# Designing a nanobody against a tetratricopeptide repeat protein

The target is a bacterial tetratricopeptide repeat protein, or possibly one domain of it. The site of interest spans several helices and a connecting loop, with a mixture of aromatic, aliphatic and polar side chains.

Target sequence: MSSDDEITREKAMVYFDRAYRRQMDGELGVAIELYKQSIATYPTAEAYTFLGWTYSLMGRIREAIEMCEKAIEVDPTYGNPYNDIGAYLIDQNKWQEAIPWLEKATAAPRYETRQFPYMNLGRAYQNLGQYKTAMQHYQQALTEEPFYLPAHWALTALLGKMS

Starting nanobody (VHH) sequence: QWQLVESGGGLVQAGGSLRLSCTASGFTIRGFVLGWYRQTAGNEREWVALILTDGTAKYADSVKGRFTISRDNAKNTVYLQMNSLKPEDTAVYYCTAALSLSYTHSVRYWGQGTPVTVSS

Predicted starting complex, target first:
Amino acid sequence: MSSDDEITREKAMVYFDRAYRRQMDGELGVAIELYKQSIATYPTAEAYTFLGWTYSLMGRIREAIEMCEKAIEVDPTYGNPYNDIGAYLIDQNKWQEAIPWLEKATAAPRYETRQFPYMNLGRAYQNLGQYKTAMQHYQQALTEEPFYLPAHWALTALLGKMS
Amino acid sequence: QWQLVESGGGLVQAGGSLRLSCTASGFTIRGFVLGWYRQTAGNEREWVALILTDGTAKYADSVKGRFTISRDNAKNTVYLQMNSLKPEDTAVYYCTAALSLSYTHSVRYWGQGTPVTVSS
């Protein structure tokens, strides 16, 4: 990486960090513009993914998916946008369609929060009526992150239904 | 700007008690799972306790029966009551807040830590 690329990437990360802080403060419109400035400076899969996440918080699901697709074009080994597409499809009641995206997320080489795709596989299979399969995925989410309490709640609720 | 601030740490003799507090500013704790971790020099942070949004509490085996976690959403504060303290409880205690209903991204805040020393 040249020194010019390193400087440009560092500048883009400043915009990215600012966007994230404004998003966490609930200033979603400001966050969107700062993520766009990050991308215009140096495109990263992370900035596209988080821009998409910000759109999803505003209910703009189509735009959220489009940004995840651009993230995949930048770095197809980054798992987060595959998970997010799956989660957004679940929000649209497209459970069957979500599954292949989520499976790609579980297998992605660069991904650190694997509790999410296992949780979302559980949600998709549960909504499809495949409760045993859903339970196995919720259990796997807890293996990835024992502190991840949505999976605890989902398992408890599902065990009550299967009894 | 978000912030978690611990207080209540200090020096106490074995068998004694301390109450840790952690107050959030810049966000409301209502939607978060709250917890405490502790860390000794040269080791990874060790989970101590957590409390769900509905008030359900869970504890590490090493502290069960001695520690109690509670939350006060109106004061934006989580507490850790530590009784029957042992020298093994000596550590820097960190509070943490994790968004309970995220299916896409982790949102987790950490406090700065408050030291607790239990002398024999």
């Amino acid at each position: 990486m040249s020194s010019d690329d390193e400087i440009t990437r560092e500048k883009a990360m400043v915009y990215f960090d600012r966007a994230y802080r404004r998003q966490m403060d609930g200033e979603l419109g400001v966050a969107i513009e700062l993520y766009k400035q990050s991308i215009a400076t140096y495109p990263t899969a992370e900035a596209y993914t988080f821009l998409g996440w910000t759109y999803s918080l505003m209910g703009r699901i189509r735009e959220a998916i489009e940004m995840c697709e651009k993230a995949i074009e930048v770095d197809p080994t980054y798992g987060n946008p595959y998970n997010d597409i799956g989660a957004y499809l679940i929000d649209q009641n497209k459970w069957q369609e979500a599954i292949p995206w989520l499976e790609k997320a579980t297998a992605a080489p660069r991904y650190e929060t694997r509790q999410f795709p296992y949780m979302n596989l559980g949600r998709a299979y549960q909504n499809l009526g495949q409760y045993k399969t859903a339970m196995q995925h919720y259990q796997q989410a807890l293996t990835e992150e024992p502190f991840y309490l949505p999976a605890h709640w989902a398992l408890t609720a599902l065990l009550g239904k299967m009894s | 700007q978000w912030q978690l601030v611990e207080s209540g740490g200090g020096l106490v003799q074995a068998g004694g008690s301390l109450r840790l507090s952690c107050t959030a500013s810049g966000f409301t704790i209502r939607g978060f799972v709250l917890g405490w971790y502790r860390q000794t020099a040269g080791n990874e942070r060790e989970w101590v306790a957590l409390i769900l949004t509905d008030g359900t509490a869970k504890y590490a085996d090493s502290v069960k029966g001695r520690f109690t976690i509670s939350r006060d959403n109106a004061k934006n504060t989580v507490y850790l009551q530590m009784n029957s303290l042992k020298p093994e409880d000596t550590a820097v205690y960190y509070c943490t807040a994790a968004l309970s209903l995220s299916y896409t991204h982790s949102v987790r805040y950490w406090g700065q830590g408050t030291p607790v020393t239990v002398s024999s």

All structures and binding outcomes here are computer predictions, not measurements. Residues are numbered sequentially along each chain, without an antibody numbering scheme. Each trial edits the best binder so far, called the parent sequence, and is compared with it.

## The binder's CDR2 and CDR3 loops

Trial 1 makes L52V+Y103N, shortening a CDR2 side chain and replacing a CDR3 ring with an amide. The starting nanobody has no reliable placement on the target, so none of its residues has known contacts. The variant ranks worse, and its placement is also uncertain.

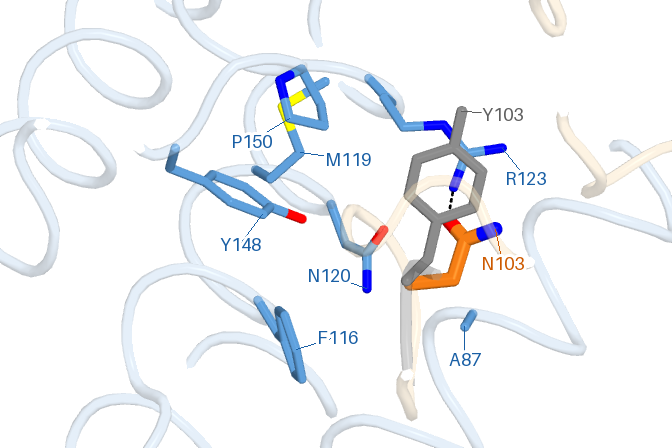
Y103N is shown with the old side chain in gray, the new one in orange, and target residues including Met119, Asn120 and Arg123 in blue. Here and below, any dashes link polar atoms that lie close in one sampled model; the discussion ignores those that don't recur across predictions.

Trial 2, L101I+S102G, moves a side-chain branch closer to the CDR3 backbone and removes the neighbouring side chain. The result is a poorer predicted binder. Glycine may loosen the loop, though there is no dependable complex to support that idea.

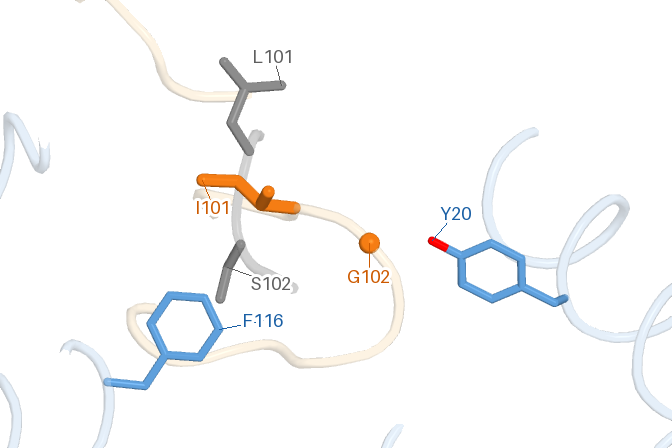
L101I+S102G appears with target Tyr20 and Phe116, the old binder overlaid on the new pose.

In trial 3, Y103W+Y109P enlarges one CDR3 aromatic and exchanges another for proline, which restricts the backbone. This ranks worse, with no trustworthy contacts to explain why.

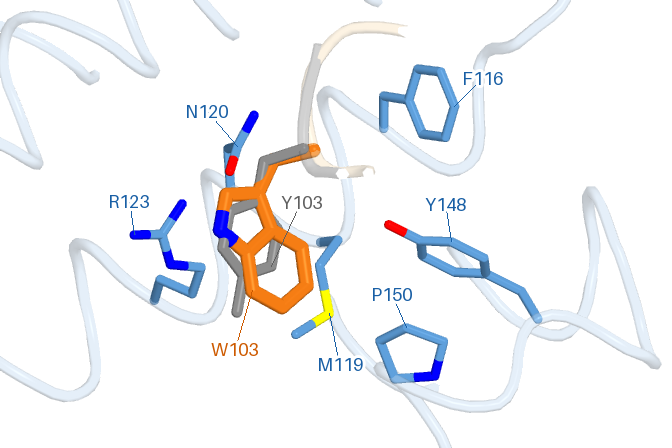
Y103W is drawn with target Phe116, Met119, Arg123 and Tyr148.

Trial 4 places two tyrosines in CDR3 through H105Y+R108Y, removing a positive charge. It ranks worse than the parent sequence, and how it would sit on the target remains unclear.

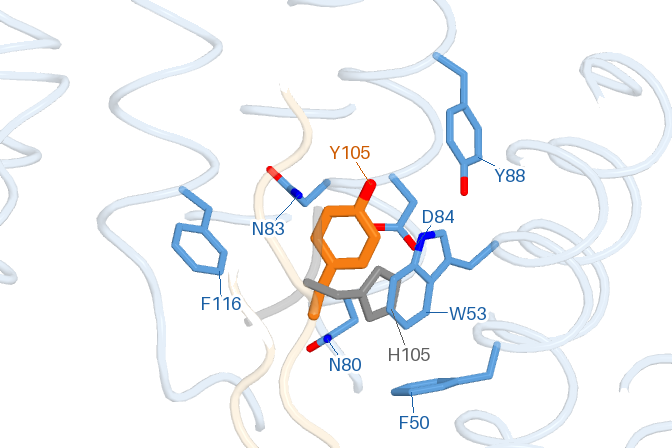
H105Y is shown with target Phe50, Trp53 and Asp84.

## Binder position 58 and the middle of CDR3

Trial 5, K58Y+H105L+S106M, puts a ring in CDR2 and two hydrophobic side chains in CDR3. It gives a poorer predicted binder. The added nonpolar surface brings no well-defined binding mode.

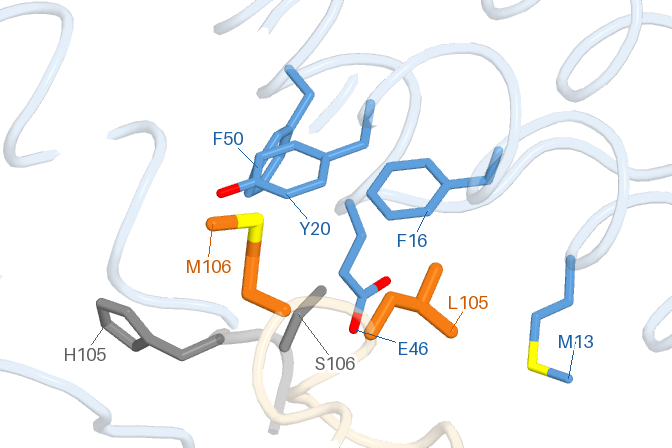
H105L+S106M appears with target Phe16, Tyr20 and Phe50, the old binder overlaid on the new pose.

Trial 6 combines K58N+Y103F+T104I, removing a charge from CDR2 and two hydroxyls from CDR3. The variant ranks worse, and its position is too uncertain to suggest a cause.

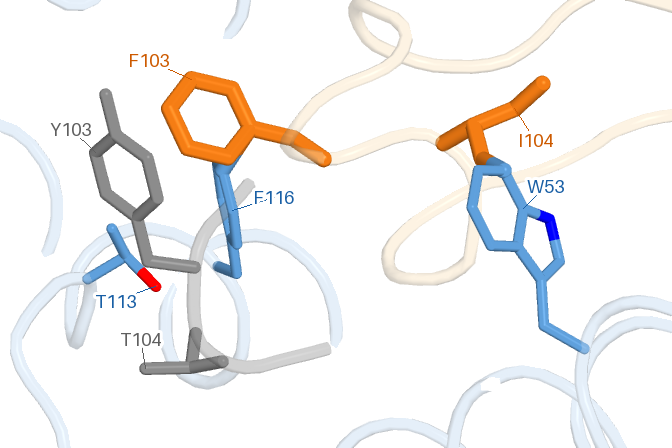
Y103F+T104I is drawn with target Trp53, Thr113 and Phe116, the old binder overlaid on the new pose.

In trial 7, Y103S+T104R+H105T introduces an arginine between two small polar residues. This is a poorer predicted binder, with no identifiable partner for the new charge.

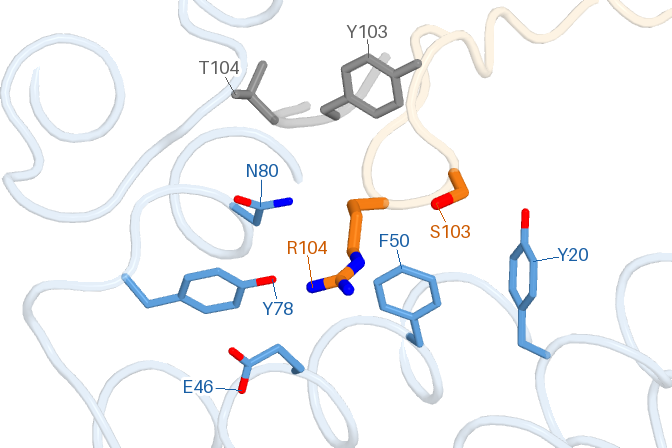
Y103S+T104R is shown with target Tyr20, Glu46 and Phe50, the old binder overlaid on the new pose.

Trial 8, K58Y+H105R, trades a charge for a ring in CDR2 and a ring for a charge in CDR3. It ranks far better and becomes the parent sequence. The complex is now well defined: binder Tyr58 rests against target His152, while binder Arg105 lies against target Phe50 and Trp53 and forms a salt bridge with Asp84.

Arginine plausibly suits this patch because its flat, charged end can lie along aromatic rings and pair with a carboxylate. The edits arrive together, so neither earns sole credit, although trial 5 shows that Tyr58 does not guarantee a gain.

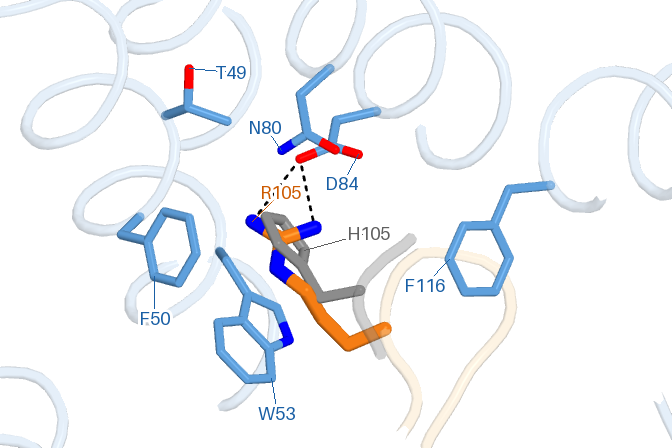
H105R appears with target Phe50, Trp53, Asn80 and Asp84.

## The target's Phe147 loop and nearby helices

Trial 9 makes L50T+Y103V. In the parent sequence, Leu50 touches target Pro146 and Phe147, while Tyr103 meets target Met119 and Arg123 and makes a backbone hydrogen bond to Asn120. The variant ranks far worse and can no longer be placed reliably. Shortening both side chains probably weakens two separate patches at once.

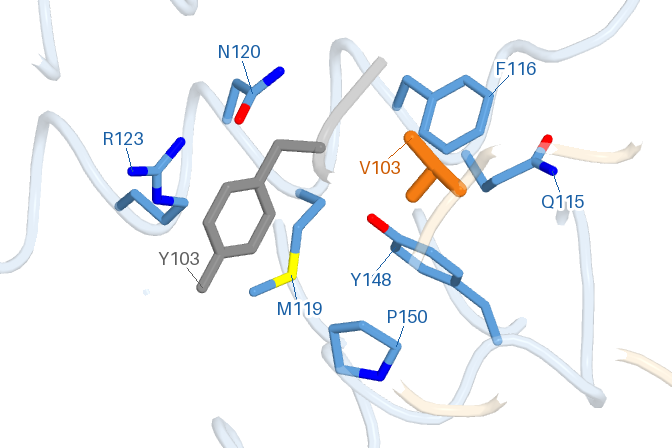
Y103V is drawn with target Met119, Asn120 and Arg123, the variant overlaid on the parent's pose.

Trial 10, V33S+R105H, changes binder Val33, which contacts target Phe147 and Leu149, and the arginine paired with target Asp84. The outcome is a far poorer predicted binder, without a settled orientation. Serine likely covers the hydrophobic patch less well, and histidine, shorter and mostly neutral, is an unlikely substitute in the salt bridge.

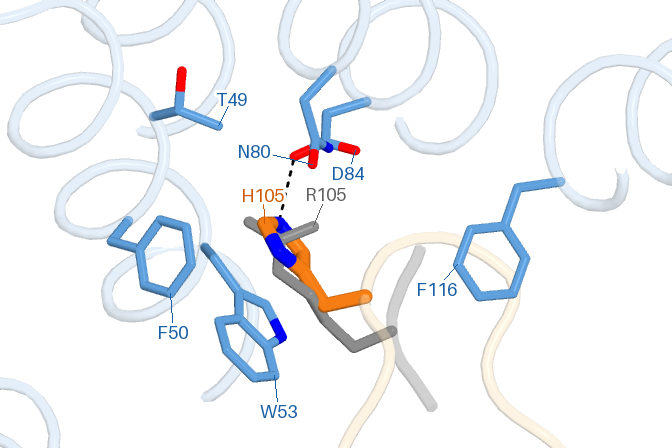
R105H is shown with target Phe50, Trp53 and Asp84.

In trial 11, the edits are R30S+L34V+L99R. Binder Arg30 and Leu99 make no consistent contact with the target, and Leu34 only grazes target Phe147. This design ranks better, so all three edits join the parent sequence. Val34 still just brushes that ring, and Ser30 and Arg99 find no lasting partners. The contacts do not explain the gain, though an indirect effect on loop shape is possible.

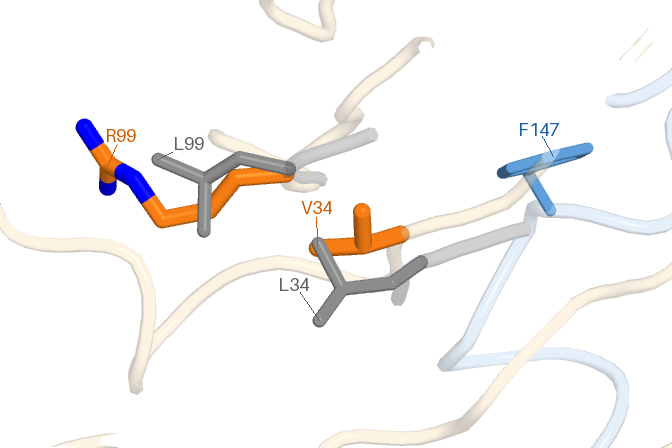
L34V+L99R appears with target Phe147.

## Around target His152, Arg123 and Asp84

Trial 12 makes Y58N+S102G+Y103F. Binder Tyr58 sits against target His152, Ser102 lightly touches target Trp53, Phe116 and Tyr148, and Tyr103 engages target Met119, Asn120 and Arg123. The variant ranks far worse, and its placement becomes uncertain. The lost ring at 58, a more flexible CDR3 or the missing hydroxyl at 103 could each contribute.

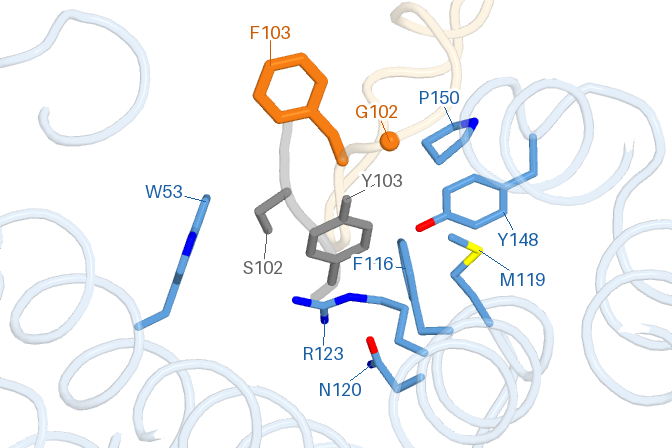
S102G+Y103F is drawn with target Trp53, Phe116, Met119 and Arg123, the variant overlaid on the parent's pose.

Trial 13, V34L+R105H, restores two starting residues. Binder Val34 skims target Phe147, and Arg105 contacts target Phe50, Trp53 and Asp84. This is a far poorer predicted binder. Leu34 keeps the marginal contact and His105 still meets both aromatic rings, but the salt bridge disappears. That points to the charge pair as the likely main loss, although the edit at 34 may contribute.

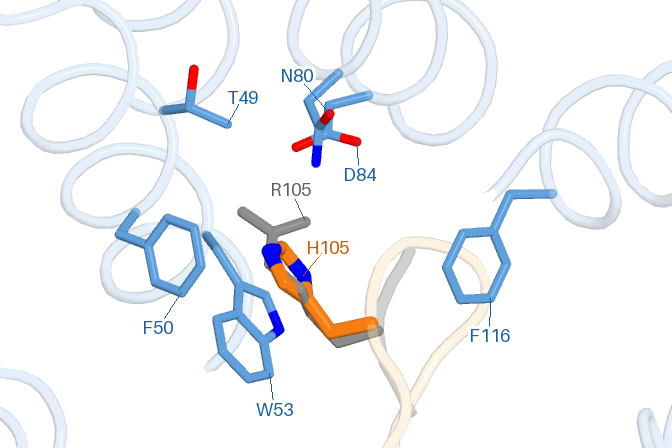
R105H appears with target Thr49, Phe50, Trp53 and Asp84.

In trial 14, Y58E+Y103H replaces the binder tyrosine facing target His152 and the one facing target Met119, Asn120 and Arg123. It ranks far worse. Glu58 hydrogen bonds to His152, while His103 retains only the Arg123 contact. Elsewhere, binder Trp47 gains a contact with target Pro146, but binder Thr53, Ala98 and Thr104 lose theirs with target Leu149, Phe147 and Asp84, respectively. The new hydrogen bond apparently cannot offset packing lost across the interface.

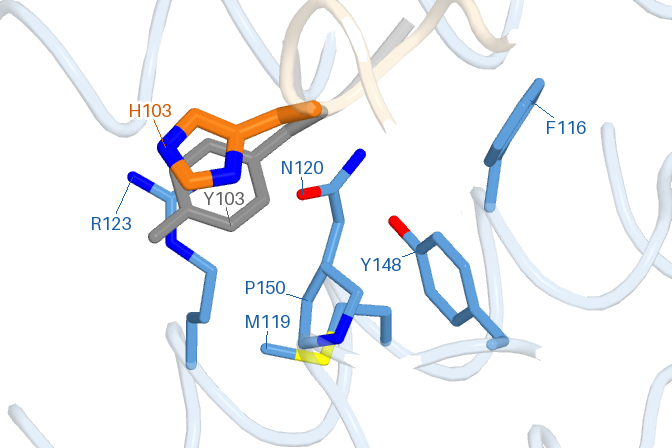
Y103H is shown with target Met119, Asn120 and Arg123.

## The target stretch from Glu145 to Leu149

Trial 15 combines V33Y+T96W+Y103L. Binder Val33 and Thr96 both touch target Phe147, Val33 also reaches target Leu149, and Tyr103 has its usual partners, target Met119, Asn120 and Arg123. A far poorer predicted binder results, with no reliable fit. Two large rings may crowd the space that Phe147 occupies, but the loss of Tyr103 could also account for the drop.

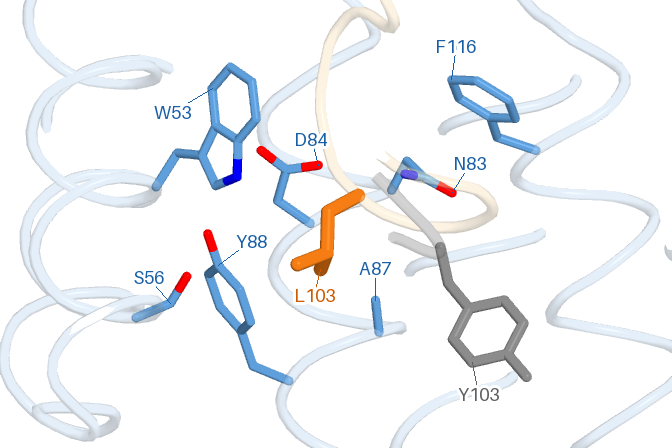
Y103L is drawn with target Trp53, Asp84, Tyr88 and Phe116.

Trial 16 makes L52N+T53M+S106Y. Binder Leu52 lies against target Leu149 and His152, Thr53 also meets Leu149, and Ser106 only brushes target Gln115 and Phe116. The variant ranks far worse.

Binder Tyr106 now contacts target Phe116, Glu145 and Tyr148, with hydrogen bonds to Glu145 and the Phe147 backbone, and binder Trp47 gains target Pro146. Asn52 and Met53 still touch Leu149, but position 52 loses His152. A polar amide may be costly beside that leucine, or the larger side chains may strain the fit. Added contacts do not by themselves make a better predicted binder.

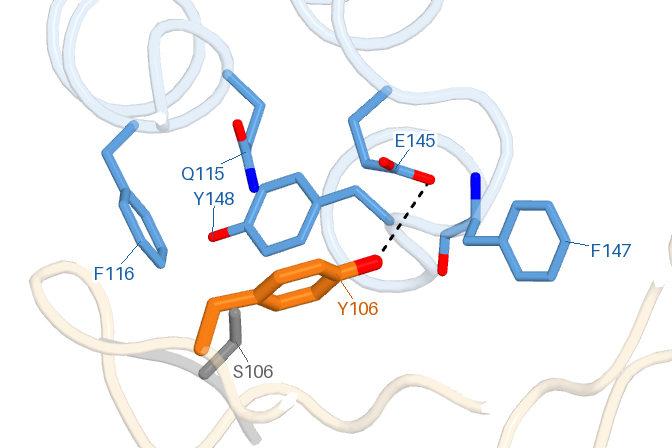
S106Y appears with target Phe116, Glu145, Phe147 and Tyr148.

## The interface as a whole

The best design comes from trial 11 and carries R30S+L34V+K58Y+L99R+H105R. It ranks far better than the start, and its interface is predicted with confidence.

Final sequence: QWQLVESGGGLVQAGGSLRLSCTASGFTISGFVVGWYRQTAGNEREWVALILTDGTAYYADSVKGRFTISRDNAKNTVYLQMNSLKPEDTAVYYCTAARSLSYTRSVRYWGQGTPVTVSS

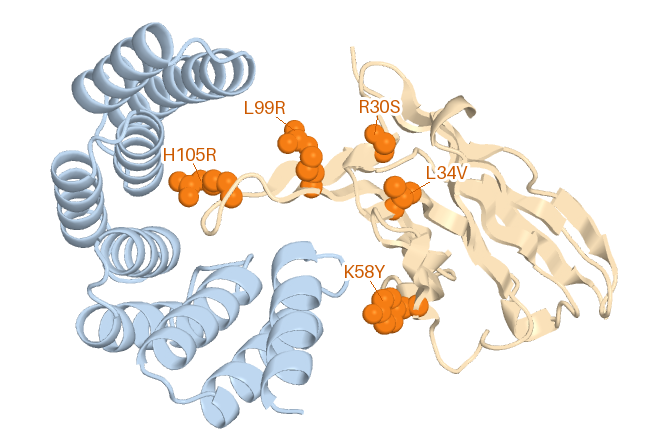
The whole final complex shows the target in pale blue, the binder in pale orange and side chains that differ from the start as orange spheres.

On the target's helices, the predictions favor arginine at binder position 105, where it meets Phe50 and Trp53 and pairs with Asp84. They also favor keeping binder Tyr103 against target Met119 and Arg123. Every variant that replaces it ranks worse, though each carries other edits too. Binder Leu101 adds hydrophobic contact with target Met24 and Trp53, and binder Thr104 sits against Asp84.

Around target Phe147, the modelled interface uses compact side chains at binder Val33, Thr96 and Ala98, together with Leu50 and the framework aromatics Tyr37 and Trp47. Binder Arg108 touches the same ring and forms a salt bridge with target Glu145. Nearby, the favored arrangement has a hydrophobic binder Leu52 over target Leu149 and His152, with an aromatic Tyr58 also against that histidine.

Because no edit is tested alone, these preferences are inferences. The predictions favor designs that preserve the Asp84 salt bridge and both tyrosines at 58 and 103, and that avoid bulky rings at 33 and 96 or polar replacements at 33, 50 and 52.